Target, protein ElaA from Xenorhabdus budapestensis: MELTWEYLESKHIDTEKFYKIFSLRNQVFIVEQSCPYQDLDGLDLEKDTLHVVGSKGKKIIAYARILQAYKSSKQIVVGRIIIDPSVRGAKLGHKLMENVISFIERSYPESPIFLSAQAHLQSFYAKHGFQAVSEVYLEDNIPHIGMLRGINSNWS

Starting binder, a 68-residue minibinder: SLTDEEAYDKIYKLDYMNQYQVAKKRFEEEFPELSEKEIKREARKEAREFAREYLRFFRKFVEEAANQ

The predicted pose of the binder on its target:
Amino acid sequence: MELTWEYLESKHIDTEKFYKIFSLRNQVFIVEQSCPYQDLDGLDLEKDTLHVVGSKGKKIIAYARILQAYKSSKQIVVGRIIIDPSVRGAKLGHKLMENVISFIERSYPESPIFLSAQAHLQSFYAKHGFQAVSEVYLEDNIPHIGMLRGINSNWS
Amino acid sequence: SLTDEEAYDKIYKLDYMNQYQVAKKRFEEEFPELSEKEIKREARKEAREFAREYLRFFRKFVEEAANQ
């Protein structure tokens, strides 16, 4: 399956596309995880936030969020990583991560990448060069672990 | 295309529906002594609170993006 990839600042997203993005996030994080959760955290509005969207036609199939200067960290933070449940498979998940990492390496070659992974997905992210850097912790009652990807000692 | 007001209505209803189902299941598990009517009432109340906040953020997002 070939997807069209977009890397969108909030100012380039119209109301209908915001609705589609947030509807997909709502379905995945609230319904599938059976967790009462306020998914919209304000970071979606920050000028440096990028919304990575993989589409087939008008349907958004893949999504991730890139935070550039989150809390004055030098790390690039990736979160809200989603493949649409109707087409979920390891190939699309790997393709999403390849696109996100490639974009970050081109745009911010000196910055390590951080994400808070669901603990059961450690092996998936490890295939993309991420290493665990925290203990397991609960986020919204779901086990998570901090994972970091980088190529120099400045981010250890 | 979807107008802002149509999007606001749809996003509220979406979050309300999803939060209601999650809340109802939680109340059934945590408070088995409550009647079905009481559980539904509490689940609706919780879902309205979540959906109001969700809409508030979404509306702010649309308005601020339009001003950039």
């Amino acid at each position: 399956m070939e997807l069209t990839w977009e890397y969108l600042e909030s100012k380039h997203i119209d109301t209908e596309k915001f609705y589609k993005i947030f509807s997909l996030r709502n379905q995945v994080f609230i319904v599938e995880q059976s967790c009462p959760y306020q998914d919209l955290d304000g970071l979606d509005l920050e000028k440096d936030t990028l919304h990575v969207v993989g589409s087939k036609g008008k349907k958004i199939i893949a999504y991730a969020r890139i935070l550039q200067a989150y809390k004055s960290s030098k790390q690039i933070v990736v979160g809200r990583i989603i493949i649409d449940p109707s087409v979920r498979g390891a190939k699309l998940g790997h393709k999403l991560m390849e696109n996100v990492i490639s974009f970050i390496e081109r745009s911010y070659p000196e910055s390590p990448i951080f994400l808070s992974a669901q603990a059961h997905l450690q092996s998936f992210y490890a295939k993309h060069g991420f290493q665990a850097v925290s203990e397991v912790y609960l986020e919204d009652n779901i086990p998570h672990i901090g994972m970091l990807r980088g190529i120099n000692s400045n981010w250890s | 295309s979807l107008t802002d007001e149509e999007a606001y209505d749809k996003i509220y209803k979406l979050d309300y529906m999803n939060q209601y189902q999650v809340a109802k299941k939680r109340f059934e598990e945590e408070f088995p002594e409550l009647s079905e009517k009481e559980i539904k009432r509490e689940a609706r109340k919780e879902a309205r609170e979540f959906a109001r906040e969700y809409l508030r953020f979404f509306r702010k997002f649309v308005e601020e993006a339009a001003n950039q």

The site on ElaA combines a helical surface, including T15, F18, Y19, F22 and N26, with a loop region that includes P36, Y37, Q38, L40 and L45. The starting binder meets it with two helices and a short loop at each end. All structures and binding outcomes here are computed predictions, not measurements. Mutations refer to the binder, and each design is made from and compared with the running best, initially the starting binder.

## Design 1: D15I/N18W

D15I/N18W is predicted to bind far worse. In the starting binder, D15 and N18 of helix 1 both hydrogen-bond to target N26, and N18 also touches target V31. The variant has no reliable placement on the target. Lost polar pairing or the bulk of tryptophan could be responsible, but the two mutations are not tested separately.

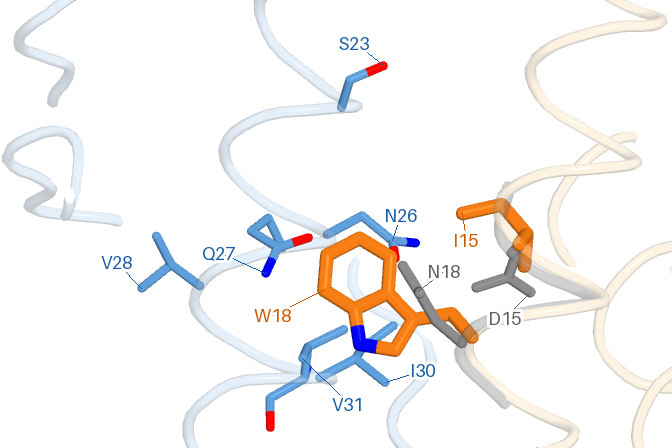
D15I/N18W is overlaid on the earlier pose near target N26, I30 and V31, with old side chains gray, new ones orange and target residues blue. The close-ups each come from a single predicted structure, whose polar contacts are dashed; only those that persist from model to model count as bonds in the text.

## Design 2: F58Y

F58Y is predicted to destabilize the complex severely. Binder F58, in helix 2, lies against the target's aromatic cluster of F18, Y19 and F22. Tyrosine adds only a hydroxyl, yet no convincing binding mode remains. The cluster probably lacks room or a hydrogen-bond partner for that group.

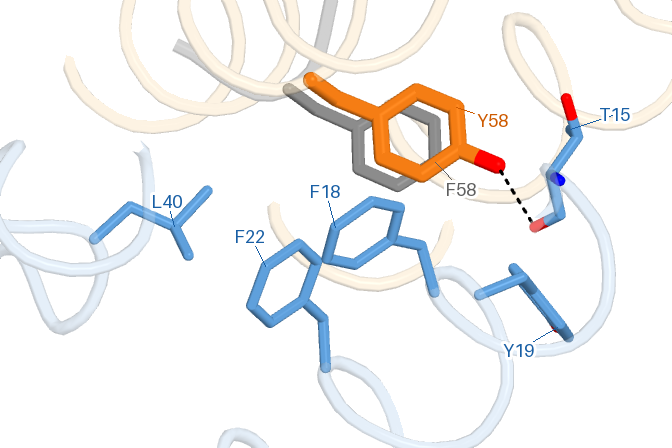
F58Y is shown with target T15, F18, Y19, F22 and L40.

## Design 3: I11V

With I11V, the binder is predicted to bind worse. Valine keeps this helix 1 position in contact with target Y19, but binder F61 loses touch with target F18. Removing one carbon may loosen the hydrophobic fit around the aromatic cluster.

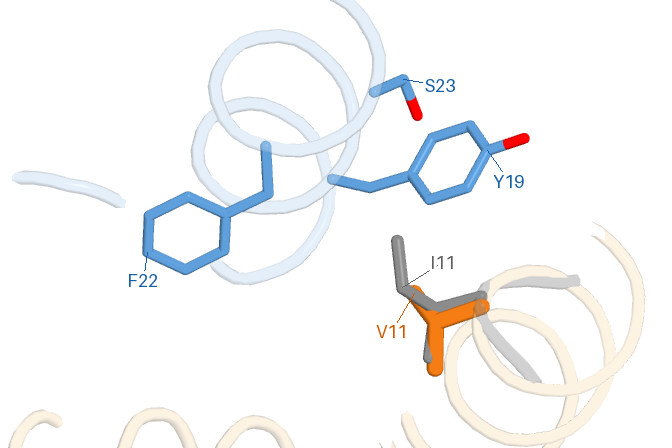
I11V is shown beside target Y19, F22 and S23.

## Design 4: F58I

F58I is predicted to bind far worse, and its placement is uncertain. Isoleucine is hydrophobic, but it is shorter than phenylalanine and branches near the backbone. Together with F58Y, this suggests that target F18, Y19 and F22 favor a flat, nonpolar ring.

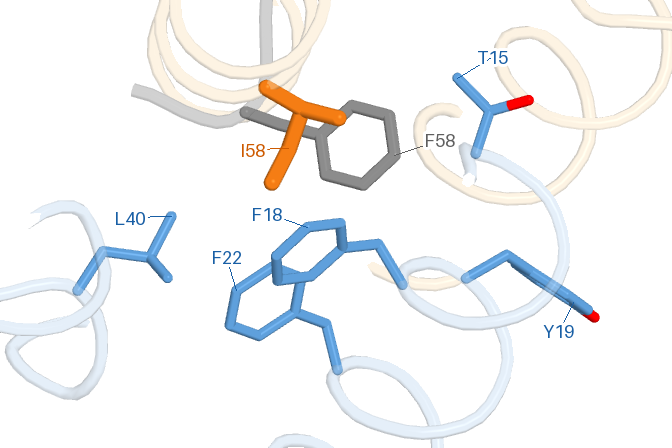
F58I appears among target F18, Y19 and F22.

## Design 5: L14Y/F58Y

The pair L14Y/F58Y is predicted to destabilize the complex greatly. Binder L14 in helix 1 originally rests against target S23 and N26, but the variant yields no dependable structure of the complex. F58Y has this effect alone, so the result shows only that L14Y does not rescue it.

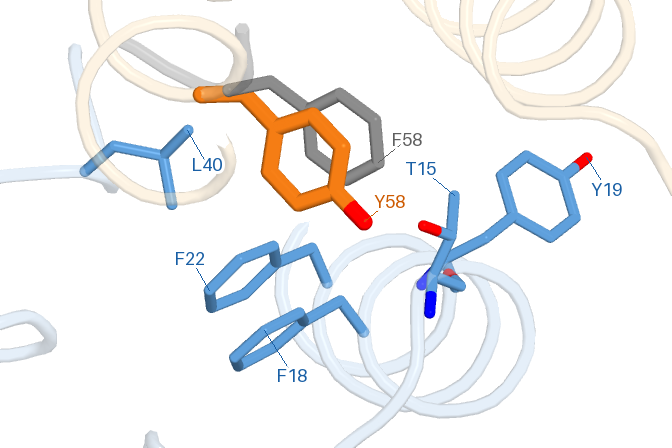
F58Y is overlaid on the earlier pose beside target F18, Y19 and F22.

## Design 6: K10N/E46W/E53Q

K10N/E46W/E53Q is predicted to bind much worse. Binder K10 in helix 1 lies against target Y19, while E46 and E53 in helix 2 only graze target P36 and Q38, respectively. Asparagine lacks lysine's long aliphatic stretch for covering a ring, and tryptophan adds bulk at the edge. The variant cannot be placed reliably, and the cause is unresolved.

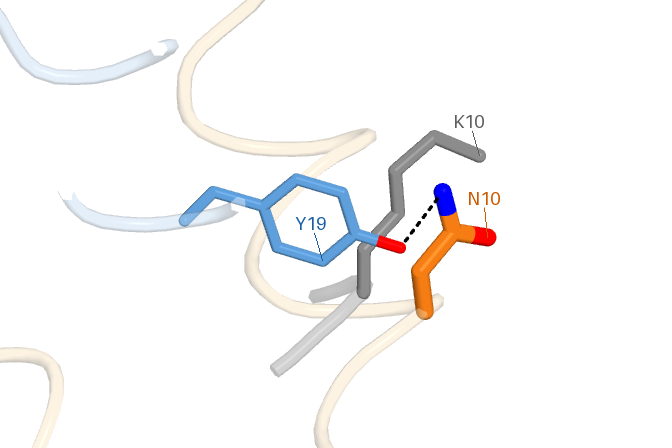
K10N is shown next to target Y19.

## Design 7: F50M/E53M/F57Y

F50M/E53M/F57Y, all in helix 2, is predicted to bind about as well as the running best. Binder position 50 gives up target P36 and Y37, and neither methionine makes a lasting contact. Position 57 trades target Q38 and L40 for L45, and binder Y54 loses its hydrogen bond to target N26. These contacts appear dispensable or offset by the new one. The starting binder remains the running best.

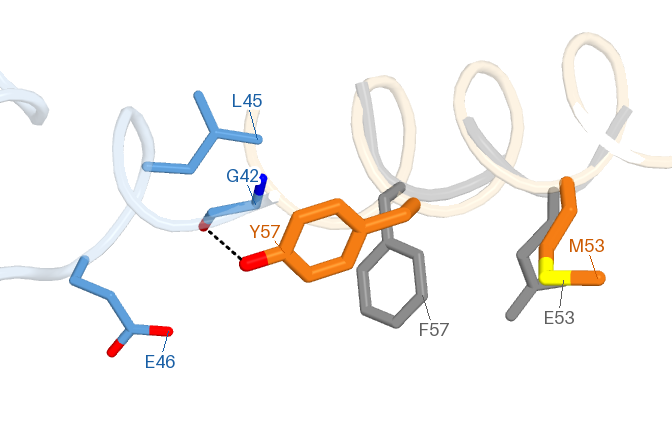
F57Y and E53M are shown near target G42, L45 and E46, with the old binder overlaid on the new pose.

## Design 8: I11M/Q19F

I11M/Q19F is predicted to destabilize the complex sharply. In helix 1, binder I11 originally contacts target Y19, while binder Q19 touches target I30 and hydrogen-bonds to the backbone of target Y37. Phenylalanine cannot make that bond, and methionine replaces a branched side chain with a flexible one. Either could contribute to the absence of a credible binding mode.

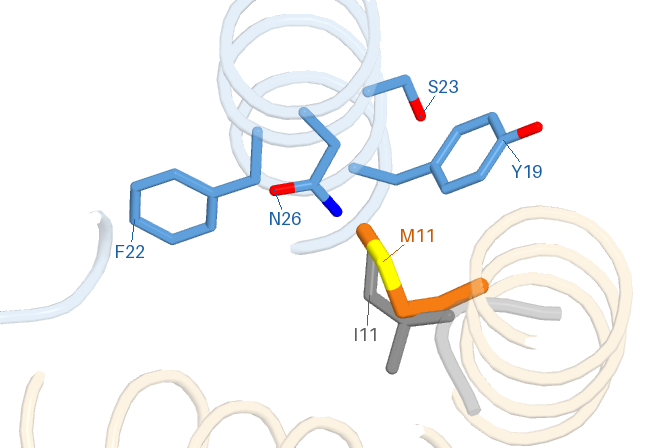
I11M is drawn with target Y19, F22, S23 and N26.

## Design 9: L2Y/F57N/F61S

The L2Y/F57N/F61S variant is predicted to bind worse. In the binder's N-terminal loop, Y2 keeps target E16 and Y19 and adds T15. In helix 2, N57 keeps target L40 but loses Q38, and S61 keeps target L45 but loses F18, F22 and D44. Binder Y54 also loses its hydrogen bond to target N26. Removing the ring at position 61 from the aromatic cluster is a plausible cause, though it is not isolated.

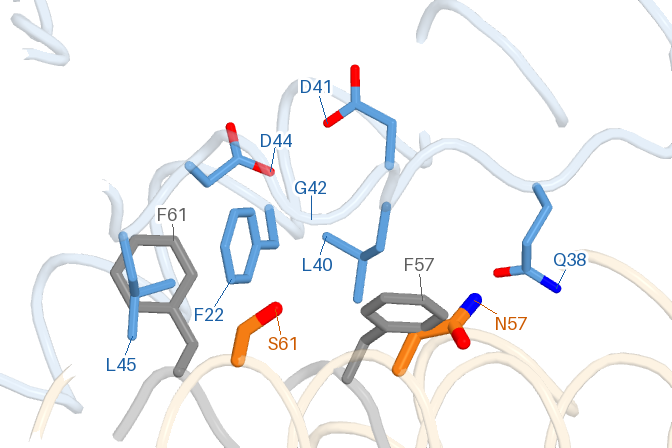
F61S and F57N are shown with target F22, Q38, L40, D44 and L45.

## Design 10: L2A/V22I/Y54M

L2A/V22I/Y54M is predicted to bind far worse, with no trustworthy placement. Originally, binder L2 covers target E16 and Y19, and binder V22 in helix 1 meets target S34 and P36. Binder Y54 in helix 2 touches target Q38 and L40 and hydrogen-bonds to N26 and the F22 backbone. The mutations disturb separate parts of the interface, so none can be singled out.

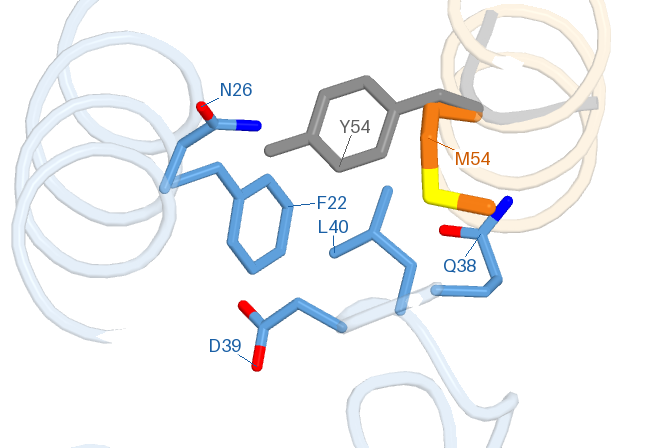
Y54M is overlaid on the earlier pose near target F22, N26, Q38 and L40.

## Design 11: K10A/Y54S/F57Q

K10A/Y54S/F57Q is predicted to destabilize the complex strongly. Alanine shortens the side chain that met target Y19, while serine and glutamine replace the rings beside target Q38 and L40. The combined loss of nonpolar surface may explain why the variant finds no well-defined position. The starting binder is still the running best.

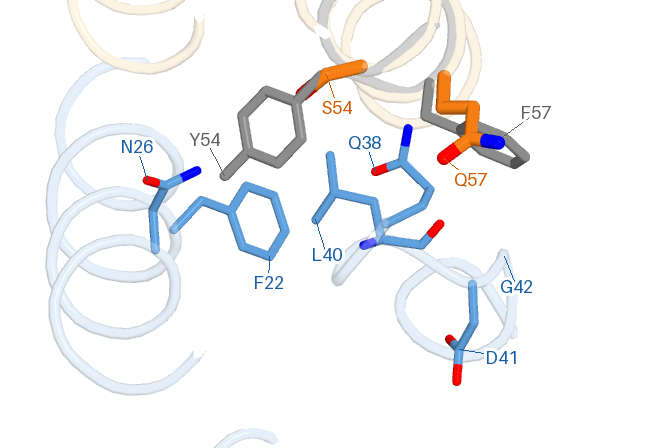
Y54S and F57Q are overlaid on the earlier pose near target F22, N26, Q38 and L40.

## Design 12: F50Y/V62T

F50Y/V62T, in helix 2, is predicted to bind better and becomes the running best. Binder position 50 leaves target P36 and Y37, and its tyrosine hydrogen-bonds to target Q38 and the L40 backbone. T62 only brushes target T15, against which valine had rested.

The binder also shifts on the target. Its A7 and Y8 now meet target T15, and its I11 reaches target F22. Hydrogen bonds are lost from binder D4 to target T15 and from binder D15 and N18 to target N26. The gain may reflect the new seating as much as either side chain.

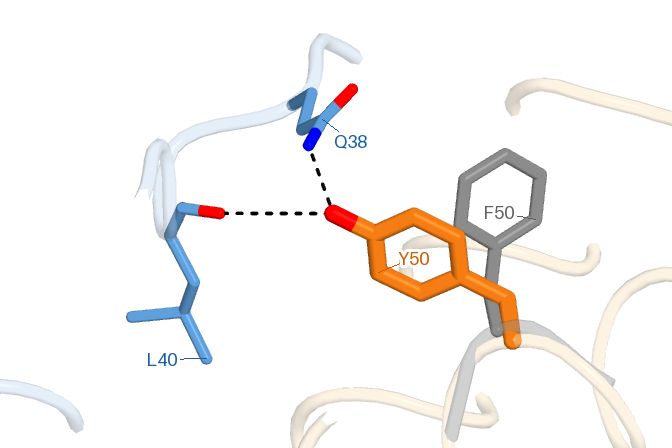
F50Y is shown with target Q38 and L40, with the old binder overlaid on the new pose.

## Design 13: Q19F

Q19F alone is predicted to bind far worse, with no reliable placement. In the shifted arrangement, binder Q19 makes only a glancing contact with target Q38, which does not explain so large an effect. A rigid, nonpolar ring may be hard to accommodate here, consistent with design 8.

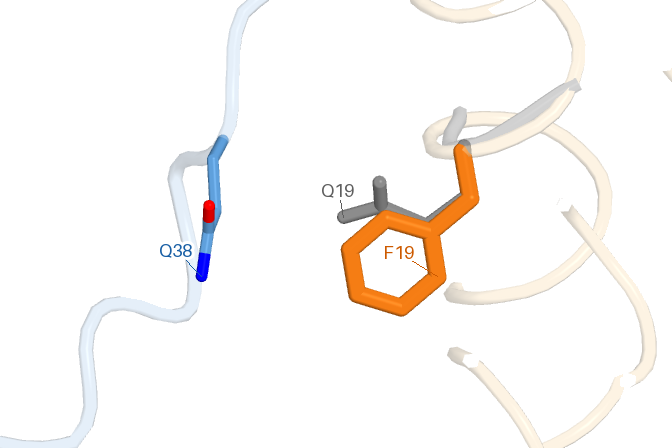
Q19F is overlaid on the earlier pose beside target Q38.

## Design 14: Y50T/Y54F/A65S

Y50T/Y54F/A65S, in helix 2, is predicted to stabilize the complex. Binder T50 makes no lasting contact, giving up the hydrogen bonds to target Q38 and L40. F54 keeps target L40 and adds F22, while S65 touches target K11 as alanine did. A nonpolar ring plausibly suits the space between F22 and L40, although this design cannot apportion the gain. All three mutations join T62 in the running best.

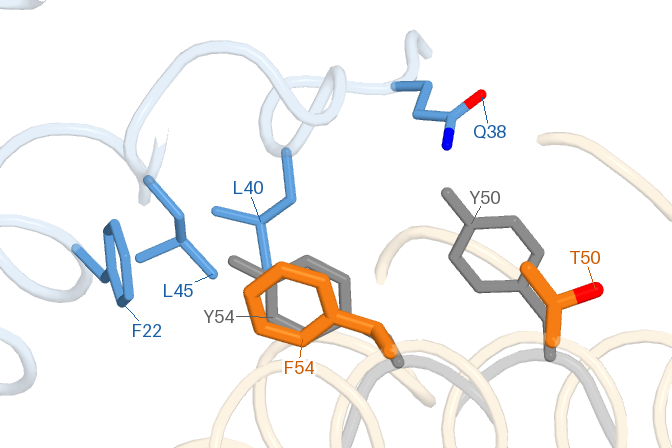
Y54F and Y50T are shown with target F22, Q38, L40 and L45.

## Design 15: L2E/D4K

With L2E/D4K, the binder is predicted to bind far worse. Binder L2 had covered target E16 and Y19 and formed a backbone hydrogen bond to E16, whereas E2 holds no consistent contact. K4, at the start of helix 1, grazes target T15 as aspartate did. Binder A7 gains target E16, but binder F54 loses target F22. Replacing a hydrophobic anchor with a negative charge near E16 is a likely, though unproven, cause.

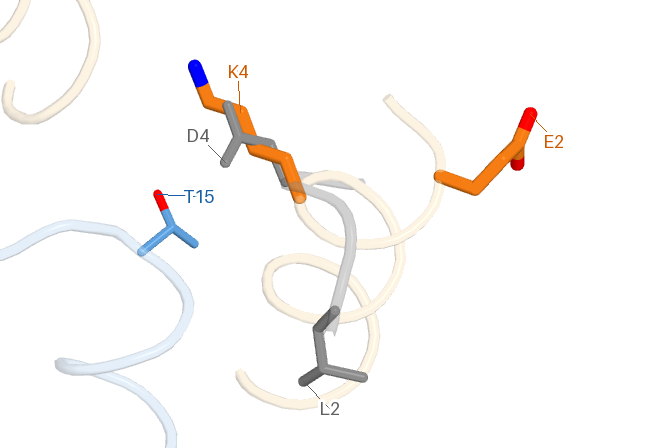
L2E and D4K are shown with target T15, with the old binder overlaid on the new pose.

## Design 16: F57A

F57A is predicted to stabilize the complex and is carried forward. In the running best, binder F57 has no persistent target contact, and alanine only skims target L45. The gains lie elsewhere: binder F54 reaches target L45, and binder D4 and Q19 hydrogen-bond to target T15 and Q38, respectively. Removing an unused ring may let the helices settle more closely, and alanine also favors helix formation.

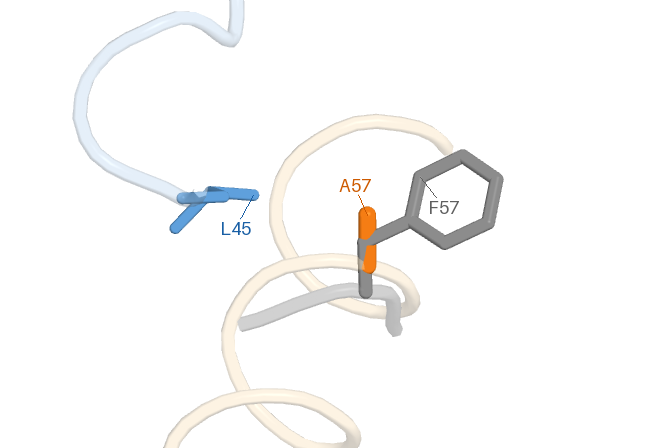
F57A is shown beside target L45.

## Design 17: T50Y/S65A

T50Y/S65A is predicted to bind worse. The restored binder Y50 does not recover its earlier hydrogen bonds or any lasting contact, and A65 touches target K11 as serine did. Binder F61 loses target E46 and K47, and binder T62 loses target F18. The end of helix 2 seems less well seated, but the contacts at the mutated positions do not show why.

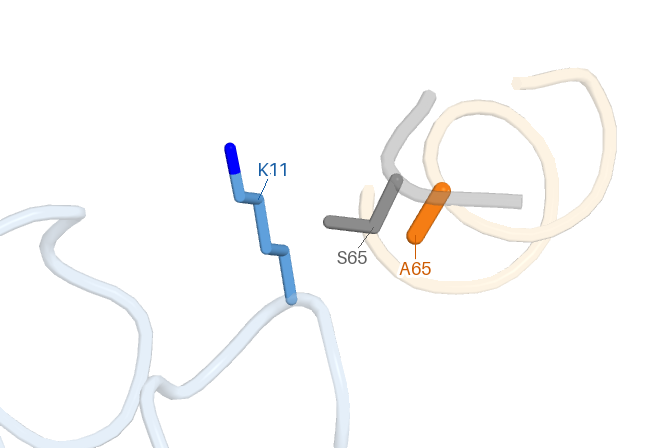
S65A is shown next to target K11.

## Design 18: F54Y

F54Y is predicted to destabilize the complex. Binder Y54 retains target L40 but loses F22 and L45. The hydrogen bonds from binder D4 to target T15 and from binder Q19 to target Q38 disappear, as does the contact of binder F61 with target E46. This single reversal supports phenylalanine at position 54. Although tyrosine made hydrogen bonds in the starting arrangement, its hydroxyl appears to fit poorly in the shifted one.

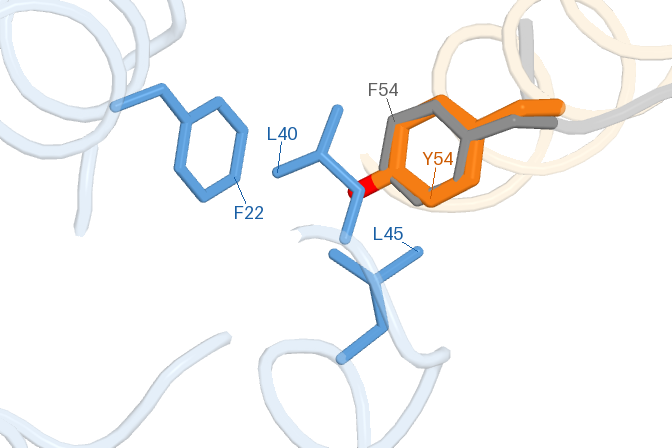
F54Y is shown with target F22, L40 and L45.

## Final design

Design 16 is the best overall. It differs from the start by F50T/Y54F/F57A/V62T/A65S, all in helix 2, and is predicted to bind far better, with a confidently modelled interface.

Final binder: SLTDEEAYDKIYKLDYMNQYQVAKKRFEEEFPELSEKEIKREARKEARETAREFLRAFRKFTEESANQ

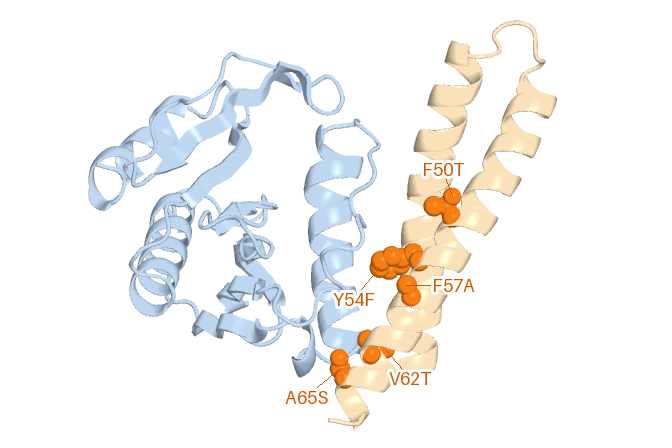
The final complex is shown with the target pale blue, the binder pale orange and side chains that differ from the start as orange spheres.

## What the target favors

The predictions favor a core of nonpolar rings at binder positions 54, 58 and 61. F54 meets target F22, L40 and L45, F58 meets target T15, F18, F22 and L45, and F61 spans target F18, L45 and nearby polar residues. Single mutations support phenylalanine at 54 and 58, while the evidence at 61 comes from a combined change.

Around this core, the predictions favor isoleucine over valine at binder position 11, against target Y19 and F22, and a small side chain at 57. Glutamine is preferred to phenylalanine at binder position 19, where it hydrogen-bonds to target Q38. Binder L2 over target E16 and Y19, and the small polar T50, T62 and S65, are worth retaining, although none is tested alone.

The clearest changes to avoid are a ring hydroxyl at binder position 54 or 58, isoleucine at 58 and phenylalanine at 19. The combination of E2 and K4 is also disfavored. Overall, the predictions favor close nonpolar coverage of target F18, Y19, F22, L40 and L45, even at the cost of the starting hydrogen bonds to target N26.